# Fitting a Nanobody to the Strands of a Glyoxalase

How does a binder grip a surface where oily side chains, charged groups and exposed backbone lie side by side? This site on a glyoxalase from Sphingomonadales is built largely of β-strands, and a partner must cover its hydrophobic residues without leaving polar groups buried and unpaired. All structures and binding changes here are computed predictions, not measurements.

Target sequence: MALVRPFLPAKDFAQSRAFYEAIGFILVYADADLAIYDYEGAGILLQNYYVEDWAGNSMLQLFVRDLDDWWQRTATLAERFGVRLPTAPEMKPWGLRVGMLVDPAGVLWHVCENVPASD

Starting nanobody: QVQLVESGGGLVQAGGSLRLSCAASGSISGLALMGWYRQAPGKQRELVAAINDKGFIEYGDFVKGRFTISRGNAKNTVYLQMNSLSVEDTAVYYCAAVVSRDIGNYELYWGQGTQVTVSS

Predicted starting complex, target first:
Amino acid sequence: MALVRPFLPAKDFAQSRAFYEAIGFILVYADADLAIYDYEGAGILLQNYYVEDWAGNSMLQLFVRDLDDWWQRTATLAERFGVRLPTAPEMKPWGLRVGMLVDPAGVLWHVCENVPASD
Amino acid sequence: QVQLVESGGGLVQAGGSLRLSCAASGSISGLALMGWYRQAPGKQRELVAAINDKGFIEYGDFVKGRFTISRGNAKNTVYLQMNSLSVEDTAVYYCAAVVSRDIGNYELYWGQGTQVTVSS
């Protein structure tokens, strides 16, 4: 059984931590250099370490069960964190509804509805 | 497997206090963090307080010094002392525990939740 847990950069560690808490991630571990967060089994390792070129070229996708419900948590992100205004969910030509947000370090997230698998 | 047993919830008047407790049992070798989240109807689950195995403590911003998390002598029990309660604190309070084997190799467990209701 394989898992991927991405390491993510933080320019301002406290600010980035507050960002992920605001969108519903659950604290798993924290010290001065690392914070681990979980969203329903999807884990991230937030590092107190930043390289602009690496951060600016990072992109992740999160699938959620109810995107309209989930999206409500993004309403104040731009004001609270100084990030780009989140792009509300839209149906994409390939059949997924996708909302977009950028974290305080410049990491791009696509948040998508969890499409029922054809099992 | 880890079991979390919560207690201490209930009905309290505004301005009052409650003390929540949570005990973890089972496969708790590697218990790295315990804490409390809360969820009010129509809202997302939010951090109230957490304490790790080295004594590092985190509080949610809304706590503002009103709540205190502590750990029992056996380190598998946490307490939440909640003072100066207001109606806005009404929610289901969930105990959470993290068992860690390595960096990025963890399991997150939840209690069943205990209702806290603050009346005016």

Numbering runs sequentially along each chain, not by an antibody scheme. The nanobody meets the target through its three binding loops, CDR1 to CDR3, and part of its framework.

## 1. E58M+G104T

Does E58M+G104T favour binding or disfavour it? Neither, the prediction suggests. In CDR2, Met58 gives up the salt bridge between Glu58 and target Arg17, but lies against that arginine and target Leu27. In CDR3, Thr104 loses the backbone hydrogen bond to target Arg5. Other contacts come and go, and gains such as binder Leu33 reaching target Val28 may offset the losses. The starting design stays.

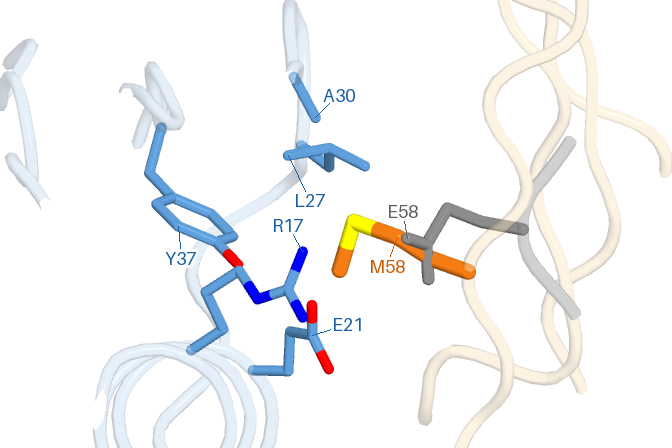
E58M, with the old side chain in gray, the new one in orange and target residues, including Arg17 and Leu27, in blue. Here and below, any dashes link polar atoms that lie close in one sampled model; only those that persist from model to model count as bonds in the text.

## 2. L33I+L108H

Would dropping L33I+L108H from the panel mean missing a better binder? No, predicted binding declines sharply. Leu33 in CDR1 originally rests on target Leu27, and Leu108 in CDR3 on target Ile26 and Asp38. The mutant cannot be placed reliably, so its contacts are unknown. Either isoleucine's different branching or histidine's polarity could spoil the fit.

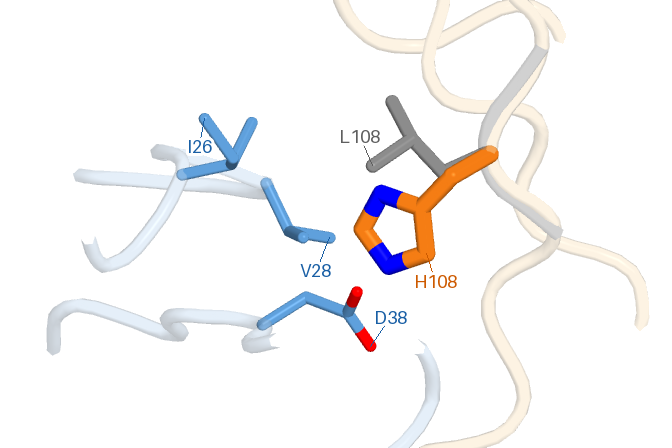
L108H, overlaid on the earlier design's pose, near target Ile26, Val28 and Asp38.

## 3. V98I+L108F

Does V98I+L108F undermine what the best design so far does well? Yes, modelled binding is far weaker. In CDR3, Val98 and Leu108 cover target Val28 and Ile26, respectively. Both replacements stay hydrophobic but add bulk, so crowding is plausible, though there is no dependable structure to confirm it.

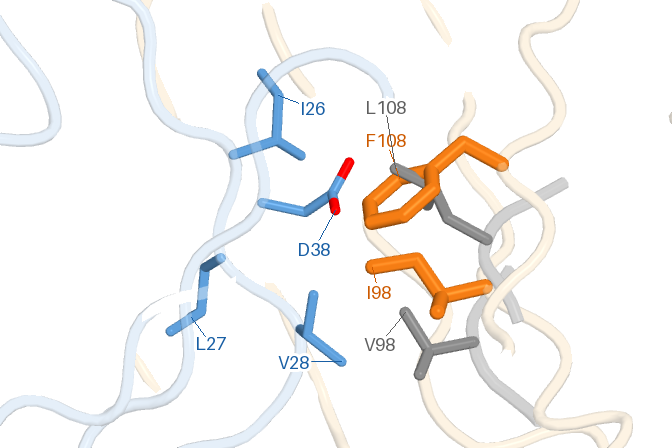
V98I+L108F beside target Ile26, Leu27, Val28 and Asp38.

## 4. E58M+V98L+G104R

Could E58M+V98L+G104R boost affinity? No, it is predicted to reduce it greatly, and no convincing complex emerges. E58M is tolerated in mutant 1, which casts suspicion on the other replacements. Leu98 may fit target Val28 poorly, while Arg104 puts a positive charge where glycine's backbone bonds to target Arg5, itself positive.

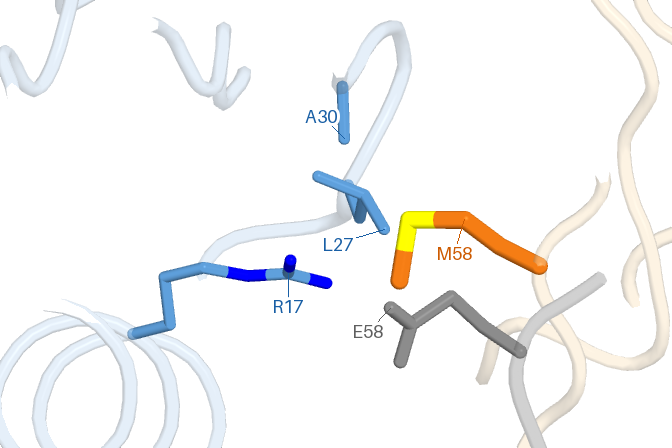
E58M with target Arg17, Leu27 and Ala30.

## 5. N52S+S100M

Does N52S+S100M help binding or hinder it? It helps, according to the model. In CDR2, Ser52 loses asparagine's hydrogen bond to the backbone of target Ala30. In CDR3, however, Met100 reaches target Tyr29, whereas Ser100 has no lasting contact. Binder Leu33 and Ile103 also pick up target Val28 and Ile36, respectively. The added hydrophobic packing probably outweighs the lost bond, and both replacements are carried forward.

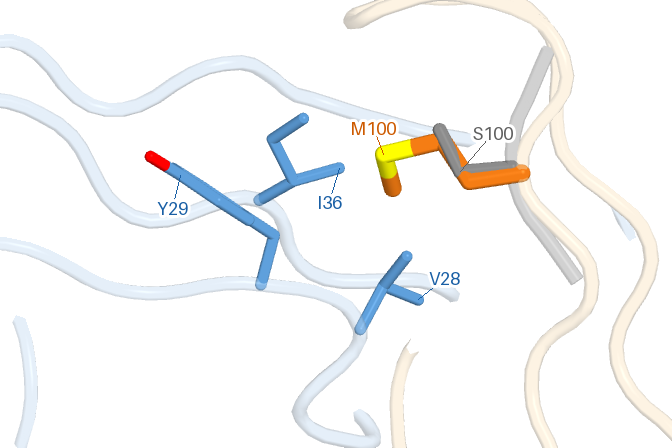
S100M near target Val28, Tyr29 and Ile36.

## 6. F56S+V99L

Would leaving out F56S+V99L mean overlooking a better binder? Yes, it is predicted to bind better. Phe56 in CDR2 lies against target Asp31, a contact that serine gives up, while neither valine nor leucine at CDR3 position 99 touches the target consistently. The contacts do not explain the gain. Both replacements join the best design so far.

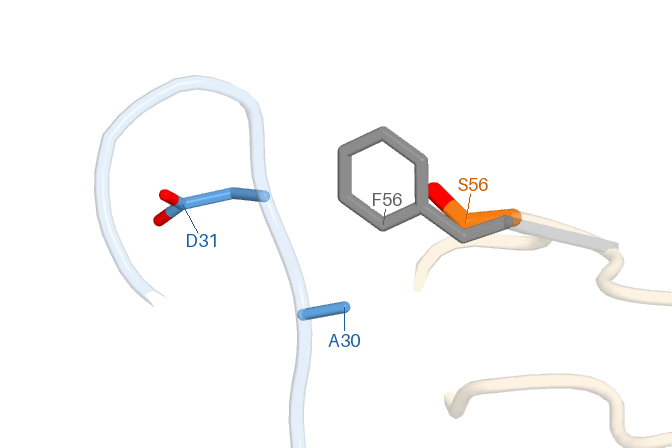
F56S beside target Ala30 and Asp31.

## 7. L33E+G104Y+Y106K

Does L33E+G104Y+Y106K undercut the best design so far? Yes, computed binding falls steeply, leaving no trustworthy arrangement. Beforehand, Tyr106 in CDR3 nestles among target Arg5, Val28, Ile36 and Asp38 and hydrogen-bonds to the aspartate. Lysine lacks its broad ring, Glu33 brings charge to the target's oily Leu27 and Val28, and Tyr104 replaces a flexible glycine. Any of these could contribute.

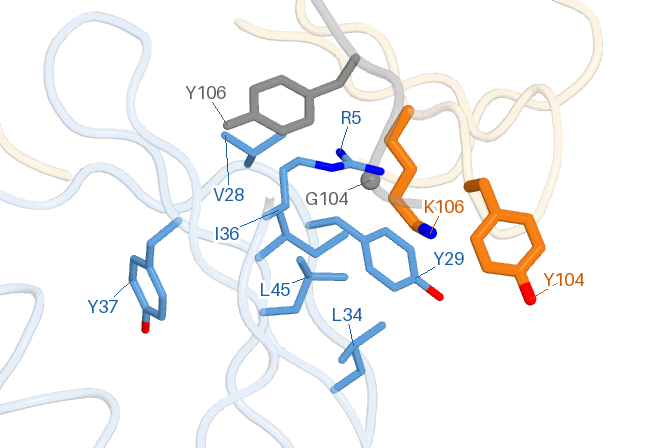
G104Y+Y106K among target residues including Arg5, Val28 and Ile36.

## 8. I103L+Y106F

Could I103L+Y106F strengthen binding? No, it is expected to weaken it. Phe106 keeps tyrosine's packing partners but has no hydroxyl to bond with target Asp38. In CDR3, Ile103 touches target Tyr29, Leu34 and Ile36, whereas Leu103 keeps only Ile36. Binder Met100 also loses target Tyr29, and binder Leu108 loses target Asp38. The missing bond and the thinner packing may both matter.

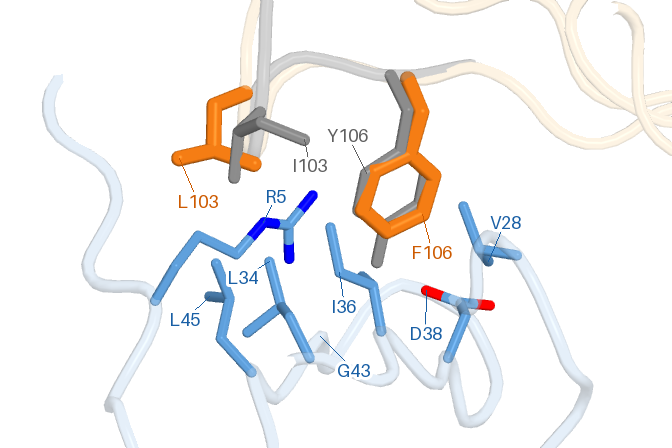
I103L+Y106F with target residues including Leu34, Ile36 and Asp38.

## 9. E58A+L108I

Does E58A+L108I favour binding or disfavour it? The model disfavours it. Short, neutral Ala58 loses the salt bridge and only grazes target Arg17 and Leu27. Ile108 keeps leucine's partners and adds target Val28, but contacts elsewhere lapse, including the hydrogen bond from framework Gln44 to the backbone of target Ala22. The alanine is a plausible cause, though it is not tested alone.

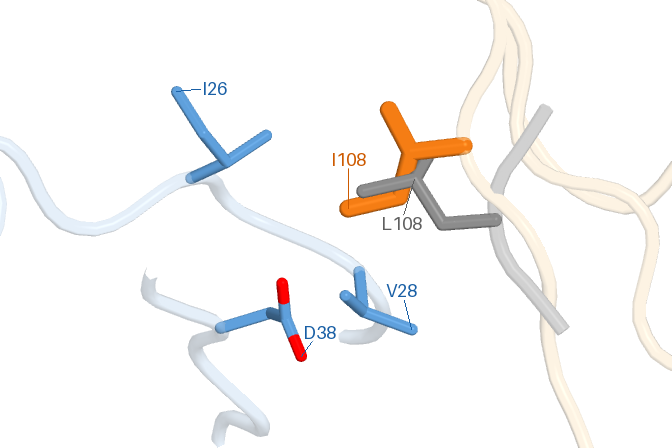
L108I beside target Ile26, Val28 and Asp38.

## 10. A50T+Y106T

Would dropping A50T+Y106T cost the panel a better binder? No, predicted binding is much poorer, and the mutant's placement is uncertain. Thr106 retains a hydroxyl but is probably too short to span target Val28, Ile36 and Asp38 as tyrosine does. Thr50 also adds bulk in CDR2, where alanine just brushes target Leu27.

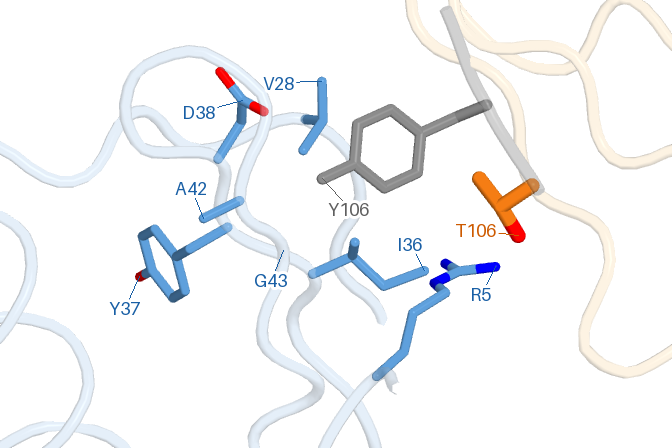
Y106T with target residues including Arg5, Val28, Ile36 and Asp38.

## 11. E58D+G104S+L108D

Does E58D+G104S+L108D undermine the existing interface? Yes, severely, in a prediction that yields no reliable complex. Asp108 puts a negative charge where leucine meets target Ile26 and Asp38, plausibly trading packing for repulsion. The shorter acid at binder position 58 and the loss of glycine's flexibility at 104 cannot be judged separately here.

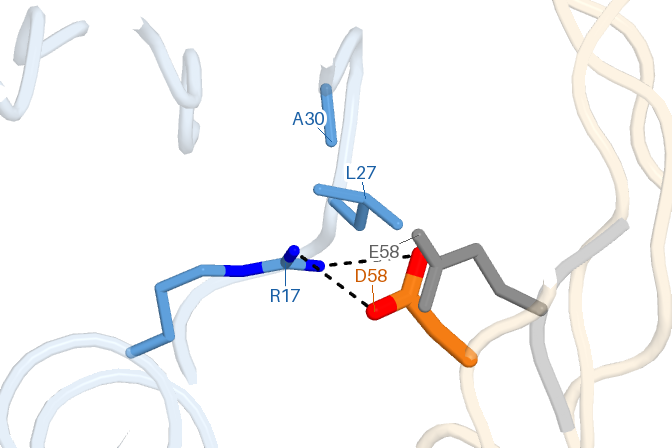
E58D near target Arg17, Leu27 and Ala30.

## 12. L33T+Y106E

Could L33T+Y106E raise affinity? No, computed affinity drops a long way. Glu106 removes the aromatic ring and may repel target Asp38, tyrosine's hydrogen-bond partner. Thr33 offers less hydrophobic surface than leucine to target Leu27 and Val28. Both explanations are inferences, since the bound geometry is unresolved.

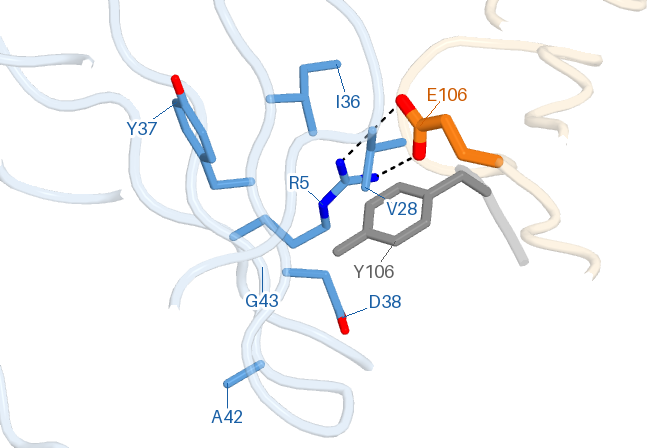
Y106E among target residues including Arg5, Val28, Ile36 and Asp38.

## 13. A50R+Y106I

Does A50R+Y106I work for binding or against it? Strongly against it in the model, which settles on no clear orientation. Ile106 is hydrophobic but supplies neither tyrosine's flat ring nor its bond to target Asp38. Arg50 may also be too large and too charged for alanine's place beside target Leu27.

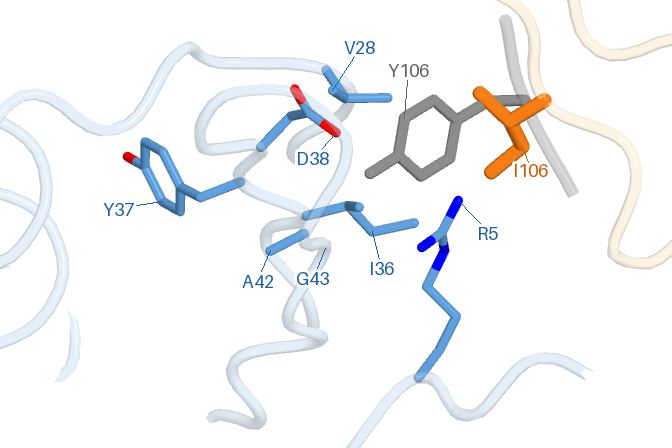
Y106I, overlaid on the earlier design's pose, near target Arg5, Val28, Ile36 and Asp38.

## 14. D53N+E58D+N105D

Would setting aside D53N+E58D+N105D mean missing a better binder? No, it is predicted to bind about the same. Asp58 preserves both the salt bridge to target Arg17 and the contact with target Leu27. Positions 53 in CDR2 and 105 in CDR3 have no persistent target partner before or after, and binder Leu108 slips away from target Asp38. These replacements are not carried forward.

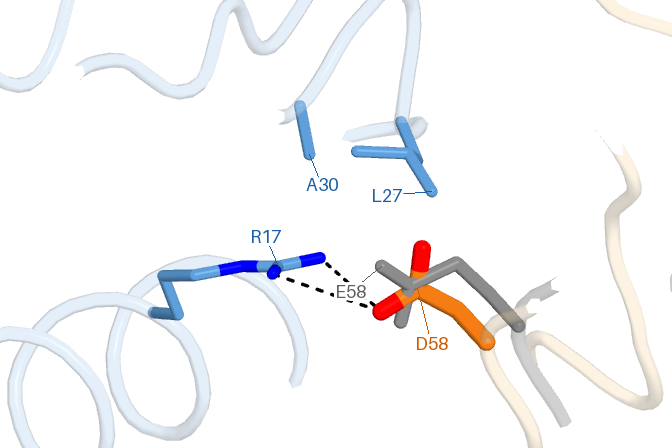
E58D beside target Arg17, Leu27 and Ala30.

## 15. V98W+G104E

Does V98W+G104E erode what the best design so far achieves? Yes, the predicted loss is large, with no credible structure to inspect. Tryptophan probably overfills valine's space against target Val28, in keeping with the other enlargements at binder position 98. Glu104 could also disturb the loop whose backbone bonds to target Arg5.

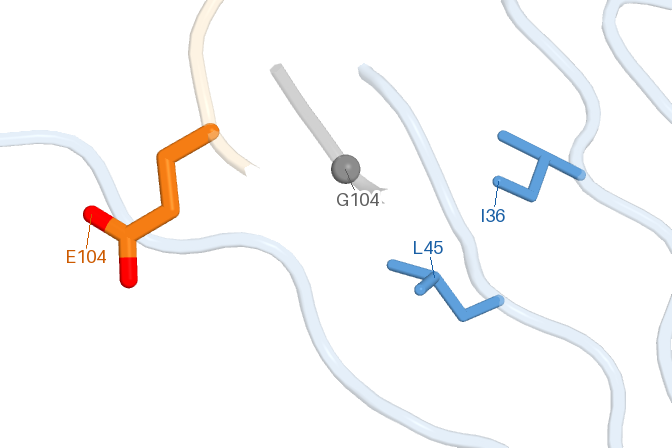
G104E, overlaid on the earlier design's pose, near target Ile36 and Leu45.

## 16. S52N+S56F+E58D

Could S52N+S56F+E58D boost affinity? Yes, the model expects stronger binding. Asn52 regains its hydrogen bond to the backbone of target Ala30 and touches target Tyr29, Phe56 returns to target Asp31, and Asp58 holds the salt bridge to target Arg17. Target Tyr29 also gains packing from binder Ala32 and a hydrogen bond from binder Asp53.

Binder Ile103 trades target Tyr29 for Phe7, while binder Leu33 and Leu108 lose target Val28 and Asp38, respectively. A better-engaged CDR2 plausibly explains the improvement, though no single replacement can take the credit. All three are kept.

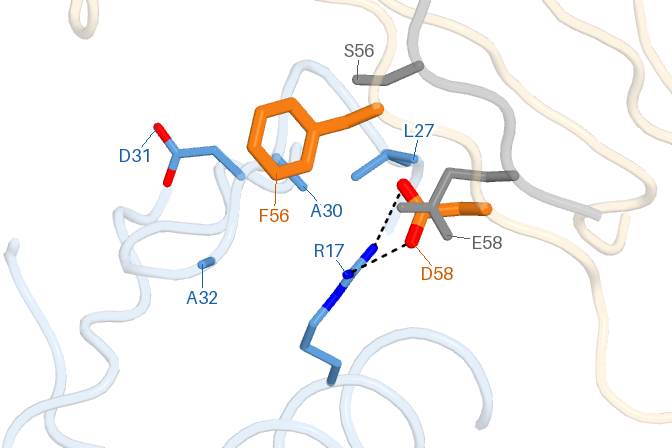
S56F+E58D with target Arg17, Leu27, Ala30, Asp31 and Ala32.

## What this target wants from a binder

Mutant 16 is the best design overall, differing from the start by E58D+V99L+S100M. It is predicted to bind far better than the start, with moderate confidence in its modelled interface.

Final nanobody: QVQLVESGGGLVQAGGSLRLSCAASGSISGLALMGWYRQAPGKQRELVAAINDKGFIDYGDFVKGRFTISRGNAKNTVYLQMNSLSVEDTAVYYCAAVLMRDIGNYELYWGQGTQVTVSS

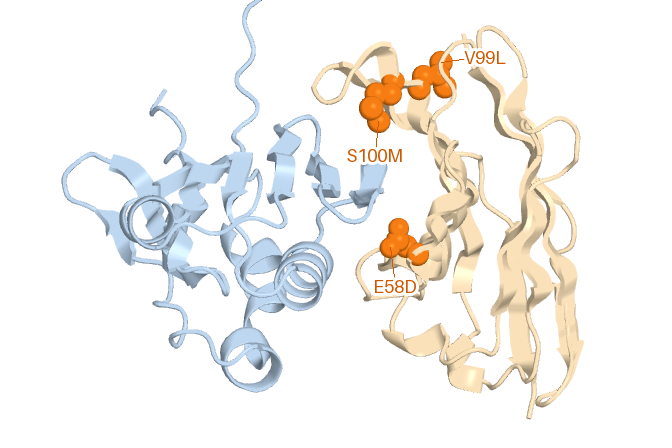
The whole final complex, with the target in pale blue, the binder in pale orange and side chains that differ from the start as orange spheres.

The predictions favour closely fitted hydrophobic cover along the target strand from Ile26 to Tyr29. Binder Tyr37, Leu108 and Trp110 cover target Ile26, while binder Leu33, Val98 and Met100 meet target Leu27, Val28 and Tyr29, respectively. Binder Ile103 extends this cover to target Phe7, Leu34 and Leu45. At binder position 106, they favour tyrosine, with a ring for packing and a hydroxyl for target Asp38. Every mutant replacing it fares worse, although each carries another replacement too.

Polar contacts complete the modelled fit. Binder Tyr37, Gln44 and Asn52 bond to the target's backbone, binder Asp53 to target Tyr29, and the backbone of binder Gly104 to target Arg5. Binder position 58 appears to need enough reach to meet target Arg17 and Leu27, which either acid or methionine provides.

The predictions argue against extra bulk at binder positions 50 and 98, polar or charged side chains at 33 and 108, and large or charged ones at 104. Even hydrophobic swaps at 33 and 108 appear only in poorer mutants. Because all these replacements come in combinations, each warning reflects a pattern and not an isolated effect.